# Mutating a minibinder against an HPF/RaiA family protein

The target is an HPF/RaiA family ribosome-associated protein from Pseudomonadota.

Target sequence: MQVQVNTDRQIQGGESLARWVEQETLTRLARFREYLTRVEVFLSDENAGKAGASDKRCRMEARPAGRPPVTVTATADKVADAFIATTDKLVRALETDIGRGKNHKGSDTIRTADGE

Starting binder: PENLLDFFPENRPEIVGGNPRFDRELISLVIDFEQKGGSAESAAELERLLDKYAGEIEPELRDTMLRFIRQ

Predicted structure:
């Protein structure tokens, strides 16, 4: 499972933020590692320079092998809170996605673990 | 190791304080502080959190974070 972190220019924190988000995504989604090929995380500031609630947005797009991507989003006052909220939504969405596909390739295949 | 987020190289809340609520709140405010370039408002939120959990965190950890916030 590959993780890519994309930040809006308005989102400061540089490589330290991107590294934390990448590691946290890998940790929180570890049980989906064989189901997902790629996860993209998008962090943006919807109201840069404004005082106000919920001005940070996170969007996550998870890509299962051979299935449509699962996309979720959340907003919060702080970028990490938006990311955590979005990740929680993604976990629930992936659990539902797997459960609906009982004959899904990952669930009905006793693979020899050749999924890298 | 030049900012508060680099203080947690493993990026694990349990490494920092051992209290899951404190660690989660802490990382959110640390990221906010760095994102805002160490603004007075974000620094004040971090200090309030450190005061809120003063009896539950290691004094050395608290002192180290206060030094980073105040530089």
């Amino acid at each position: 499972m590959q993780v890519q972190v994309n930040t809006d220019r308005q989102i400061q924190g540089g490589e330290s933020l991107a590294r934390w988000v990448e590691q946290e995504t890998l940790t929180r989604l570890a049980r989906f590692r064989e189901y997902l090929t790629r996860v993209e995380v998008f962090l943006s500031d919807e109201n840069a320079g404004k005082a106000g609630a919920s001005d940070k947005r996170c969007r996550m797009e998870a890509r299962p092998a051979g299935r449509p991507p699962v996309t979720v989003t959340a907003t919060a006052d702080k970028v990490a809170d938006a990311f955590i909220a979005t990740t929680d939504k993604l976990v629930r969405a992936l659990e539902t996605d797997i459960g609906r596909g009982k004959n899904h390739k990952g669930s009905d295949t006793i693979r020899t673990a050749d999924g890298e | 190791p030049e900012n508060l987020l680099d203080f947690f190289p493993e990026n694990r809340p349990e490494i920092v304080g051992g209290n899951p609520r404190f660690d989660r709140e802490l990382i959110s405010l640390v990221i906010d502080f760095e994102q805002k370039g160490g603004s007075a408002e974000s620094a004040a939120e971090l200090e309030r959190l450190l005061d809120k959990y003063a009896g539950e965190i290691e004094p050395e950890l608290r002192d180290t974070m206060l030094r980073f916030i105040r530089q």

Every structure and every effect on binding described here comes from computation rather than experiment.

1. The first mutant is N3L+L5A+N11S+I27Y. Binder L5 rests against target S16, L17 and W20, and I27 also meets W20, while N3 grazes S16 and N11 has no stable partner. Should we expect the binder to improve? Prediction: No, expect a decline. The mutant has no reliable placement on the target. Trimming L5 and enlarging I27 may spoil the fit around W20, but no single mutation can be blamed.

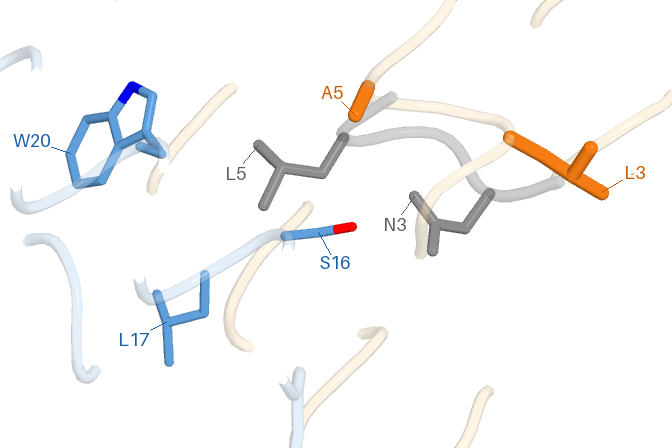
L5A and N3L near target S16, L17 and W20, with old side chains gray, new ones orange and target residues blue. In every panel, a dashed line is a polar contact in that particular model; the text goes by what most predictions agree on, which may be fewer bonds.

2. Q35H replaces a glutamine in the binder's second helix that lies against target Q12 and V79. True or false: this boosts affinity. Prediction: False; computed affinity goes down. The binding arrangement becomes uncertain, perhaps because a rigid ring cannot follow the path of the slender, flexible glutamine.

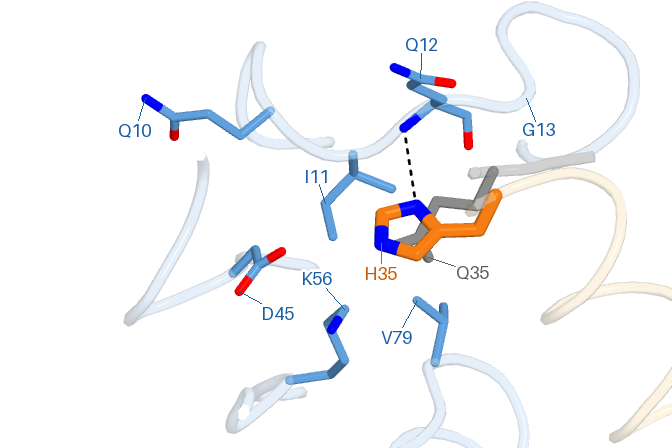
Q35H among target residues including Q12, K56 and V79.

3. N11L changes a first-helix residue with no lasting target contact. Does it make the binder stick better? Prediction: No, modelled binding stays roughly where it was. L11 finds no partner either, but the binder shifts. Its F7 gains contact with target W20, while L5 leaves S16 and W20, and D6 loses its salt bridge to target R19. These changes may cancel out, and the starting design remains the parent.

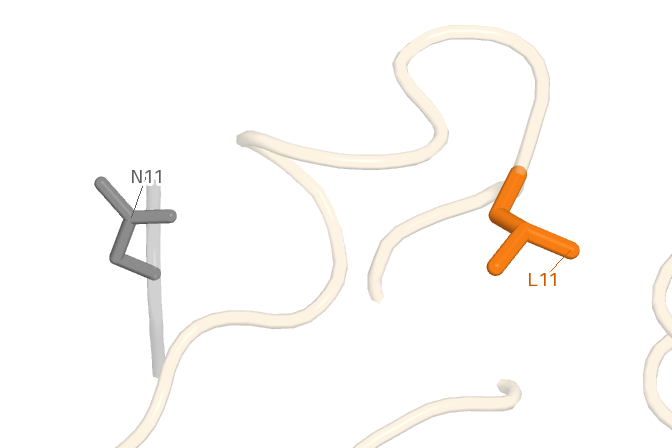
N11L, with no target residue near enough to draw.

4. N11I+S28N changes that same noncontacting position along with binder S28, which hydrogen-bonds to target D81. If we introduce both, should we expect an improvement? Prediction: No, expect a decline. No dependable complex emerges. Since position 11 tolerates leucine, suspicion falls on S28N, whose longer amide may not reproduce the hydroxyl's bond, though isoleucine could carry its own cost.

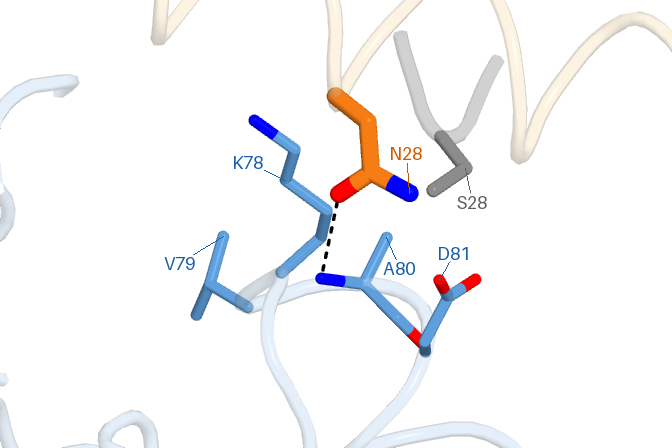
S28N beside target K78, V79, A80 and D81.

5. Next comes L5F+R24L+Q35T+E45R. In the parent, L5 touches target S16, L17 and W20, R24 sits near the like-charged target R28, Q35 meets target Q12 and V79, and E45 forms a salt bridge with target K78. True or false: this set raises affinity. Prediction: False; expected affinity falls. With no trustworthy placement, the cause is open. E45R would put a positive charge near K78, and the reshaped side chains at 5 and 35 may fit poorly.

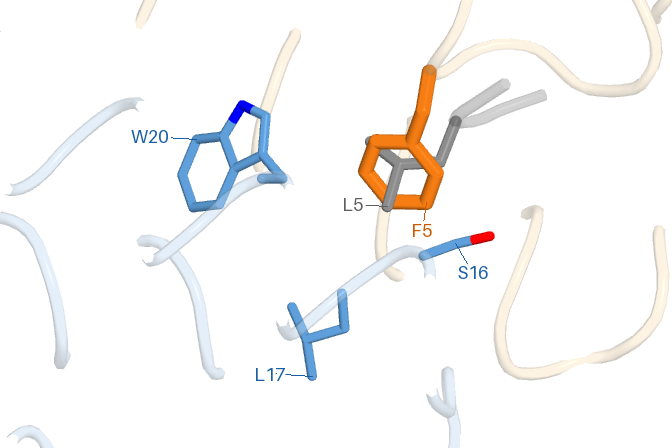
L5F beside target S16, L17 and W20.

6. I27N+I31V alters neighboring turns of the second helix. Both isoleucines lean on target W20, and I31 also reaches target L17 and A80. Does the pair help the binder stick? Prediction: Yes, modelled binding improves, and this mutant becomes the parent. N27 still lies against W20 and now hydrogen-bonds to it, while V31 contacts target W20, V79 and A80. Binder R12 gains a salt bridge to target E24, although it also approaches the positive target R28. Tryptophan's ring NH can donate a hydrogen bond, which may explain why a polar neighbor suits it, but neither mutation is tested alone.

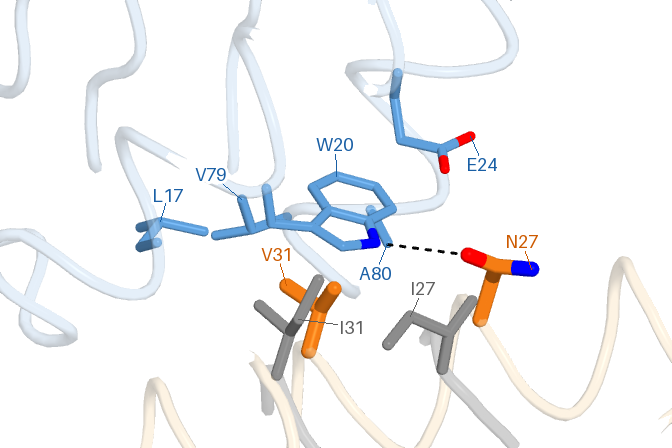
I27N and I31V with target L17, W20, E24, V79 and A80.

7. S28A+E34Q removes the hydroxyl that bonds to target D81 and neutralizes a glutamate that only brushes target G13. Should we expect a better binder? Prediction: No, expect a large decline. The mutant cannot be positioned with confidence. Losing the D81 hydrogen bond is a plausible cause, since alanine's methyl group cannot replace it.

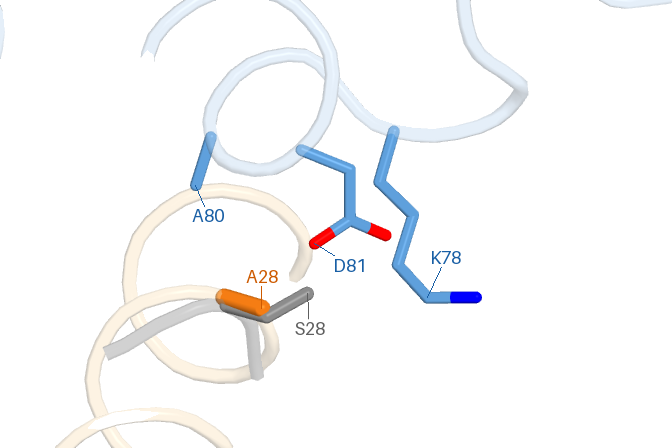
S28A near target K78, A80 and D81.

8. E2P+E34Q pairs the same change near target G13 with a proline in the binder's opening loop, where E2 makes no consistent contact. True or false: this combination boosts affinity. Prediction: True, computed affinity goes up, and both mutations are kept. P2 has no stable partner and Q34 still only skims G13, so the contacts do not explain the gain. The result does point toward S28A as the trouble in the previous mutant.

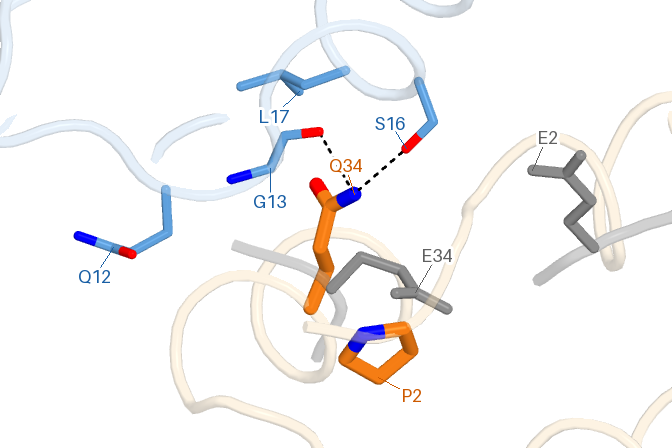
E34Q and E2P, shown with target Q12, G13, S16 and L17.

9. Q35H is now applied to the updated parent, where Q35 still touches target Q12 and V79. Does it make this binder stick better? Prediction: No, modelled binding is far worse. Again no clear binding arrangement appears. Histidine alone is harmful in both backgrounds, suggesting that its ring is a poor match for this site.

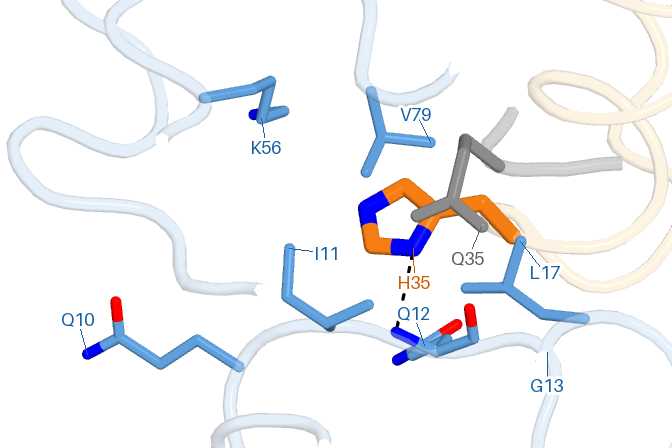
Q35H with target residues including Q12, L17, K56 and V79.

10. F8Y adds a hydroxyl to a first-helix ring that has no regular contact with the target. If we introduce it, should the binder improve? Prediction: Yes, improvement is expected, and the mutation carries forward. Y8 settles against target W20, and binder L5 picks up target R19. The benefit may come from a small adjustment in how the helix sits, since no hydrogen bond from the new hydroxyl to the target appears.

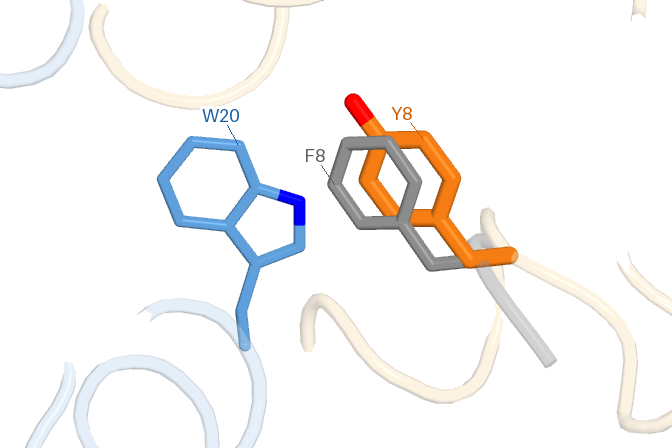
F8Y beside target W20.

11. P9M replaces the adjacent proline, which lacks a stable target partner. True or false: methionine here raises affinity. Prediction: True, computed affinity rises sharply, giving a new parent. M9 lies against target R19 and W20. Binder N3 and D6 gain hydrogen bonds to target S16 and L5 regains contact with W20, while binder L4 gives up its backbone bond to S16 and its packing on L17 and W20. A flexible, nonpolar side chain probably suits the tryptophan ring and arginine stem, and removing proline may also let the helix settle differently.

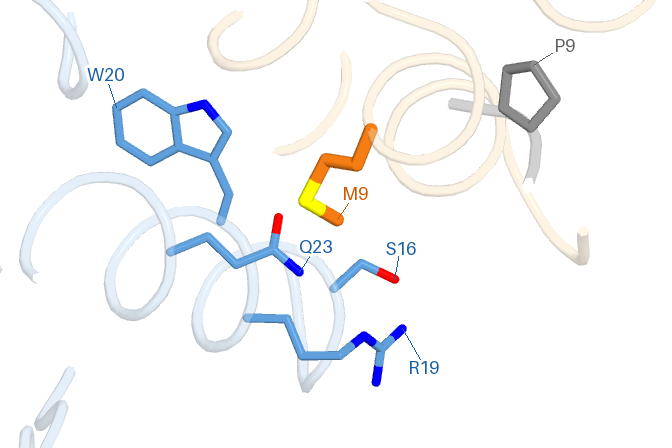
P9M with target S16, R19, W20 and Q23.

12. Consider Y8F+L29Y+Q34H+Q35E. In the current parent, Y8 no longer holds a steady contact, L29 touches target K78, Q34 rests on target G13 and hydrogen-bonds to its backbone, and Q35 meets target V79. Does this set tighten binding? Prediction: Yes, modelled binding improves, and all four mutations stay. F8 remains unengaged, while Y29 and H34 preserve their predecessors' contacts. E35 keeps V79 and adds a hydrogen bond to the target Q12 backbone and a salt bridge to target K56, despite the negative target D45 nearby. Binder R24 also gains a salt bridge to target D81 and packs against I84. The new charge pairs are a likely explanation, though the credit belongs to the whole set.

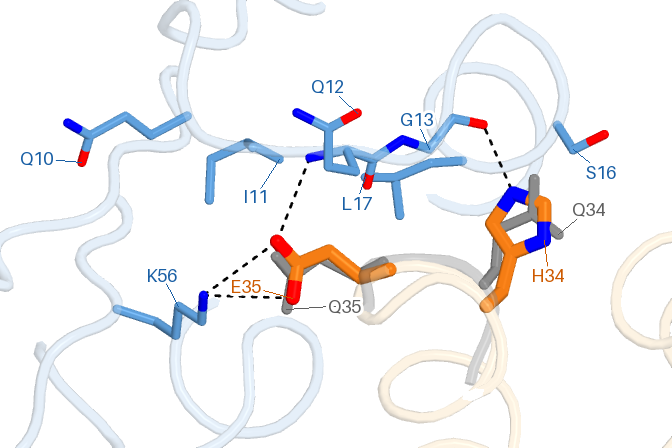
Q35E and Q34H near target residues including Q12, G13 and K56.

13. The next mutant is Y29F+V30I+H34E+A54R. Binder Y29 leans on target K78 and H34 bonds to the target G13 backbone, while V30 and A54 have no persistent contacts. Should we expect an improvement? Prediction: No, expect a decline. F29 loses hold of K78, and binder E45 loses its salt bridge to that lysine. E34 merely grazes target G13 and S16, and I30 and R54 find no partners. Unlike glutamine or histidine, a charged glutamate side chain cannot donate a hydrogen bond, which may cost it G13. The losses at K78 could matter as much.

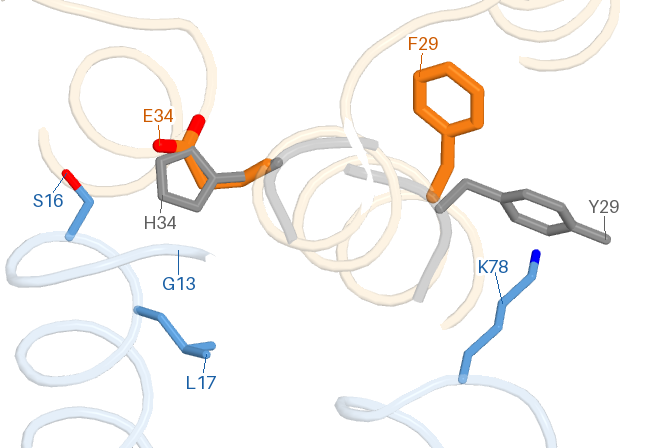
H34E and Y29F with target G13, S16, L17 and K78.

14. L5Y puts an aromatic ring where the binder's leucine meets target S16 and W20. True or false: this boosts affinity. Prediction: False; expected affinity drops steeply. The mutant has no convincing bound position. Tyrosine may be too bulky here, and the earlier declines with alanine and phenylalanine, though mixed with other mutations, fit a preference for leucine's size and shape.

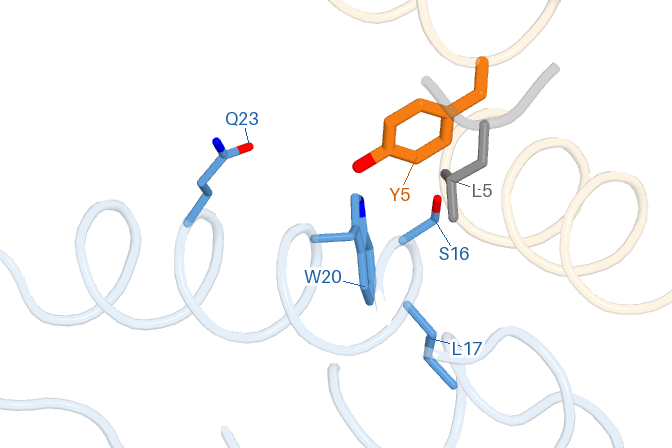
L5Y beside target S16, L17, W20 and Q23.

15. R24L+N27H changes binder R24, which pairs with target D81 and rests on I84, and binder N27, which touches and hydrogen-bonds to target W20. Does the mutant stick better? Prediction: No, modelled binding is much worse. Its contacts cannot be assigned reliably. Leucine cannot keep the salt bridge, and histidine may not match asparagine's geometry at W20, so either or both could be responsible.

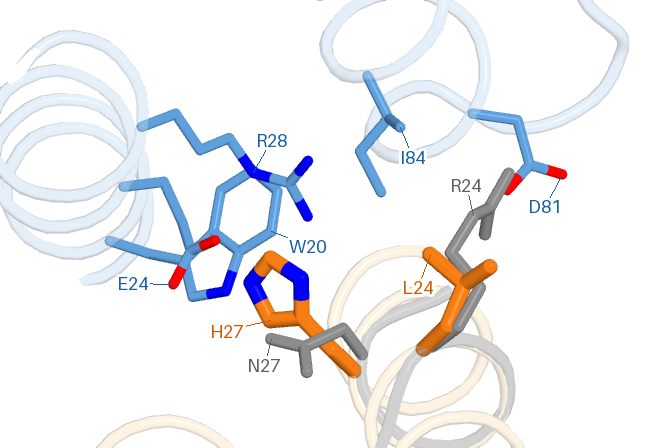
R24L and N27H with target W20, E24, R28, D81 and I84.

16. D32Y+E35L replaces two acidic binder residues. D32 lies against target K78, while E35 engages target Q12, K56 and V79 and sits near D45. If we introduce this pair, should the binder improve? Prediction: No, expect a large decline. How the mutant would dock is unresolved. Leucine would forfeit the backbone hydrogen bond and K56 salt bridge, and tyrosine would remove a negative charge beside K78, but their effects cannot be separated.

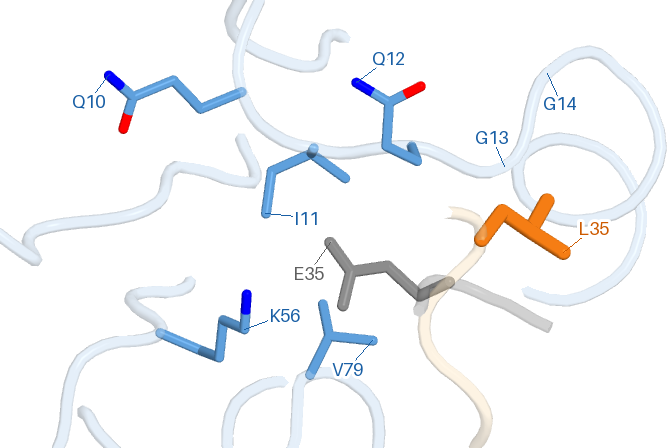
E35L among target residues including Q12, K56 and V79.

The best design is mutant 12, which is predicted to bind far better than the start. It carries E2P+P9M+I27N+L29Y+I31V+E34H+Q35E, with position 8 back to its original phenylalanine, and its interface is modelled with confidence.

Final binder: PPNLLDFFMENRPEIVGGNPRFDRELNSYVVDFHEKGGSAESAAELERLLDKYAGEIEPELRDTMLRFIRQ

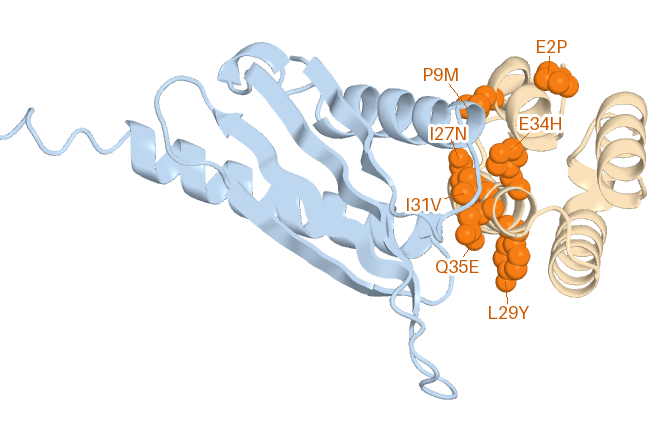
The final complex, with the target pale blue, the binder pale orange and side chains that differ from the start as orange spheres.

What does this target want from a binder? The predictions favor surrounding target W20 with nonaromatic side chains: leucine at binder position 5, methionine at 9, valine at 31 and a hydrogen-bonding asparagine at 27. P9M gives the largest predicted gain from a lone mutation.

Around that center, they favor matched polar partners. Binder N3 and D6 hydrogen-bond to target S16, while binder D6 and R12 pair with target R19 and E24, respectively. Target D81 takes an arginine at binder position 24 and a small hydroxyl at 28, and target K78 is met by binder Y29, D32 and E45. A side chain able to donate a hydrogen bond at 34 appears to suit the target G13 backbone, and glutamate at 35 reaches both target Q12 and K56.

The predictions argue most directly against tyrosine at binder position 5 and histidine at 35. They also discourage replacing S28 or stripping the charges from R24, D32, E35 and E45, although that advice rests on mutants with several changes at once.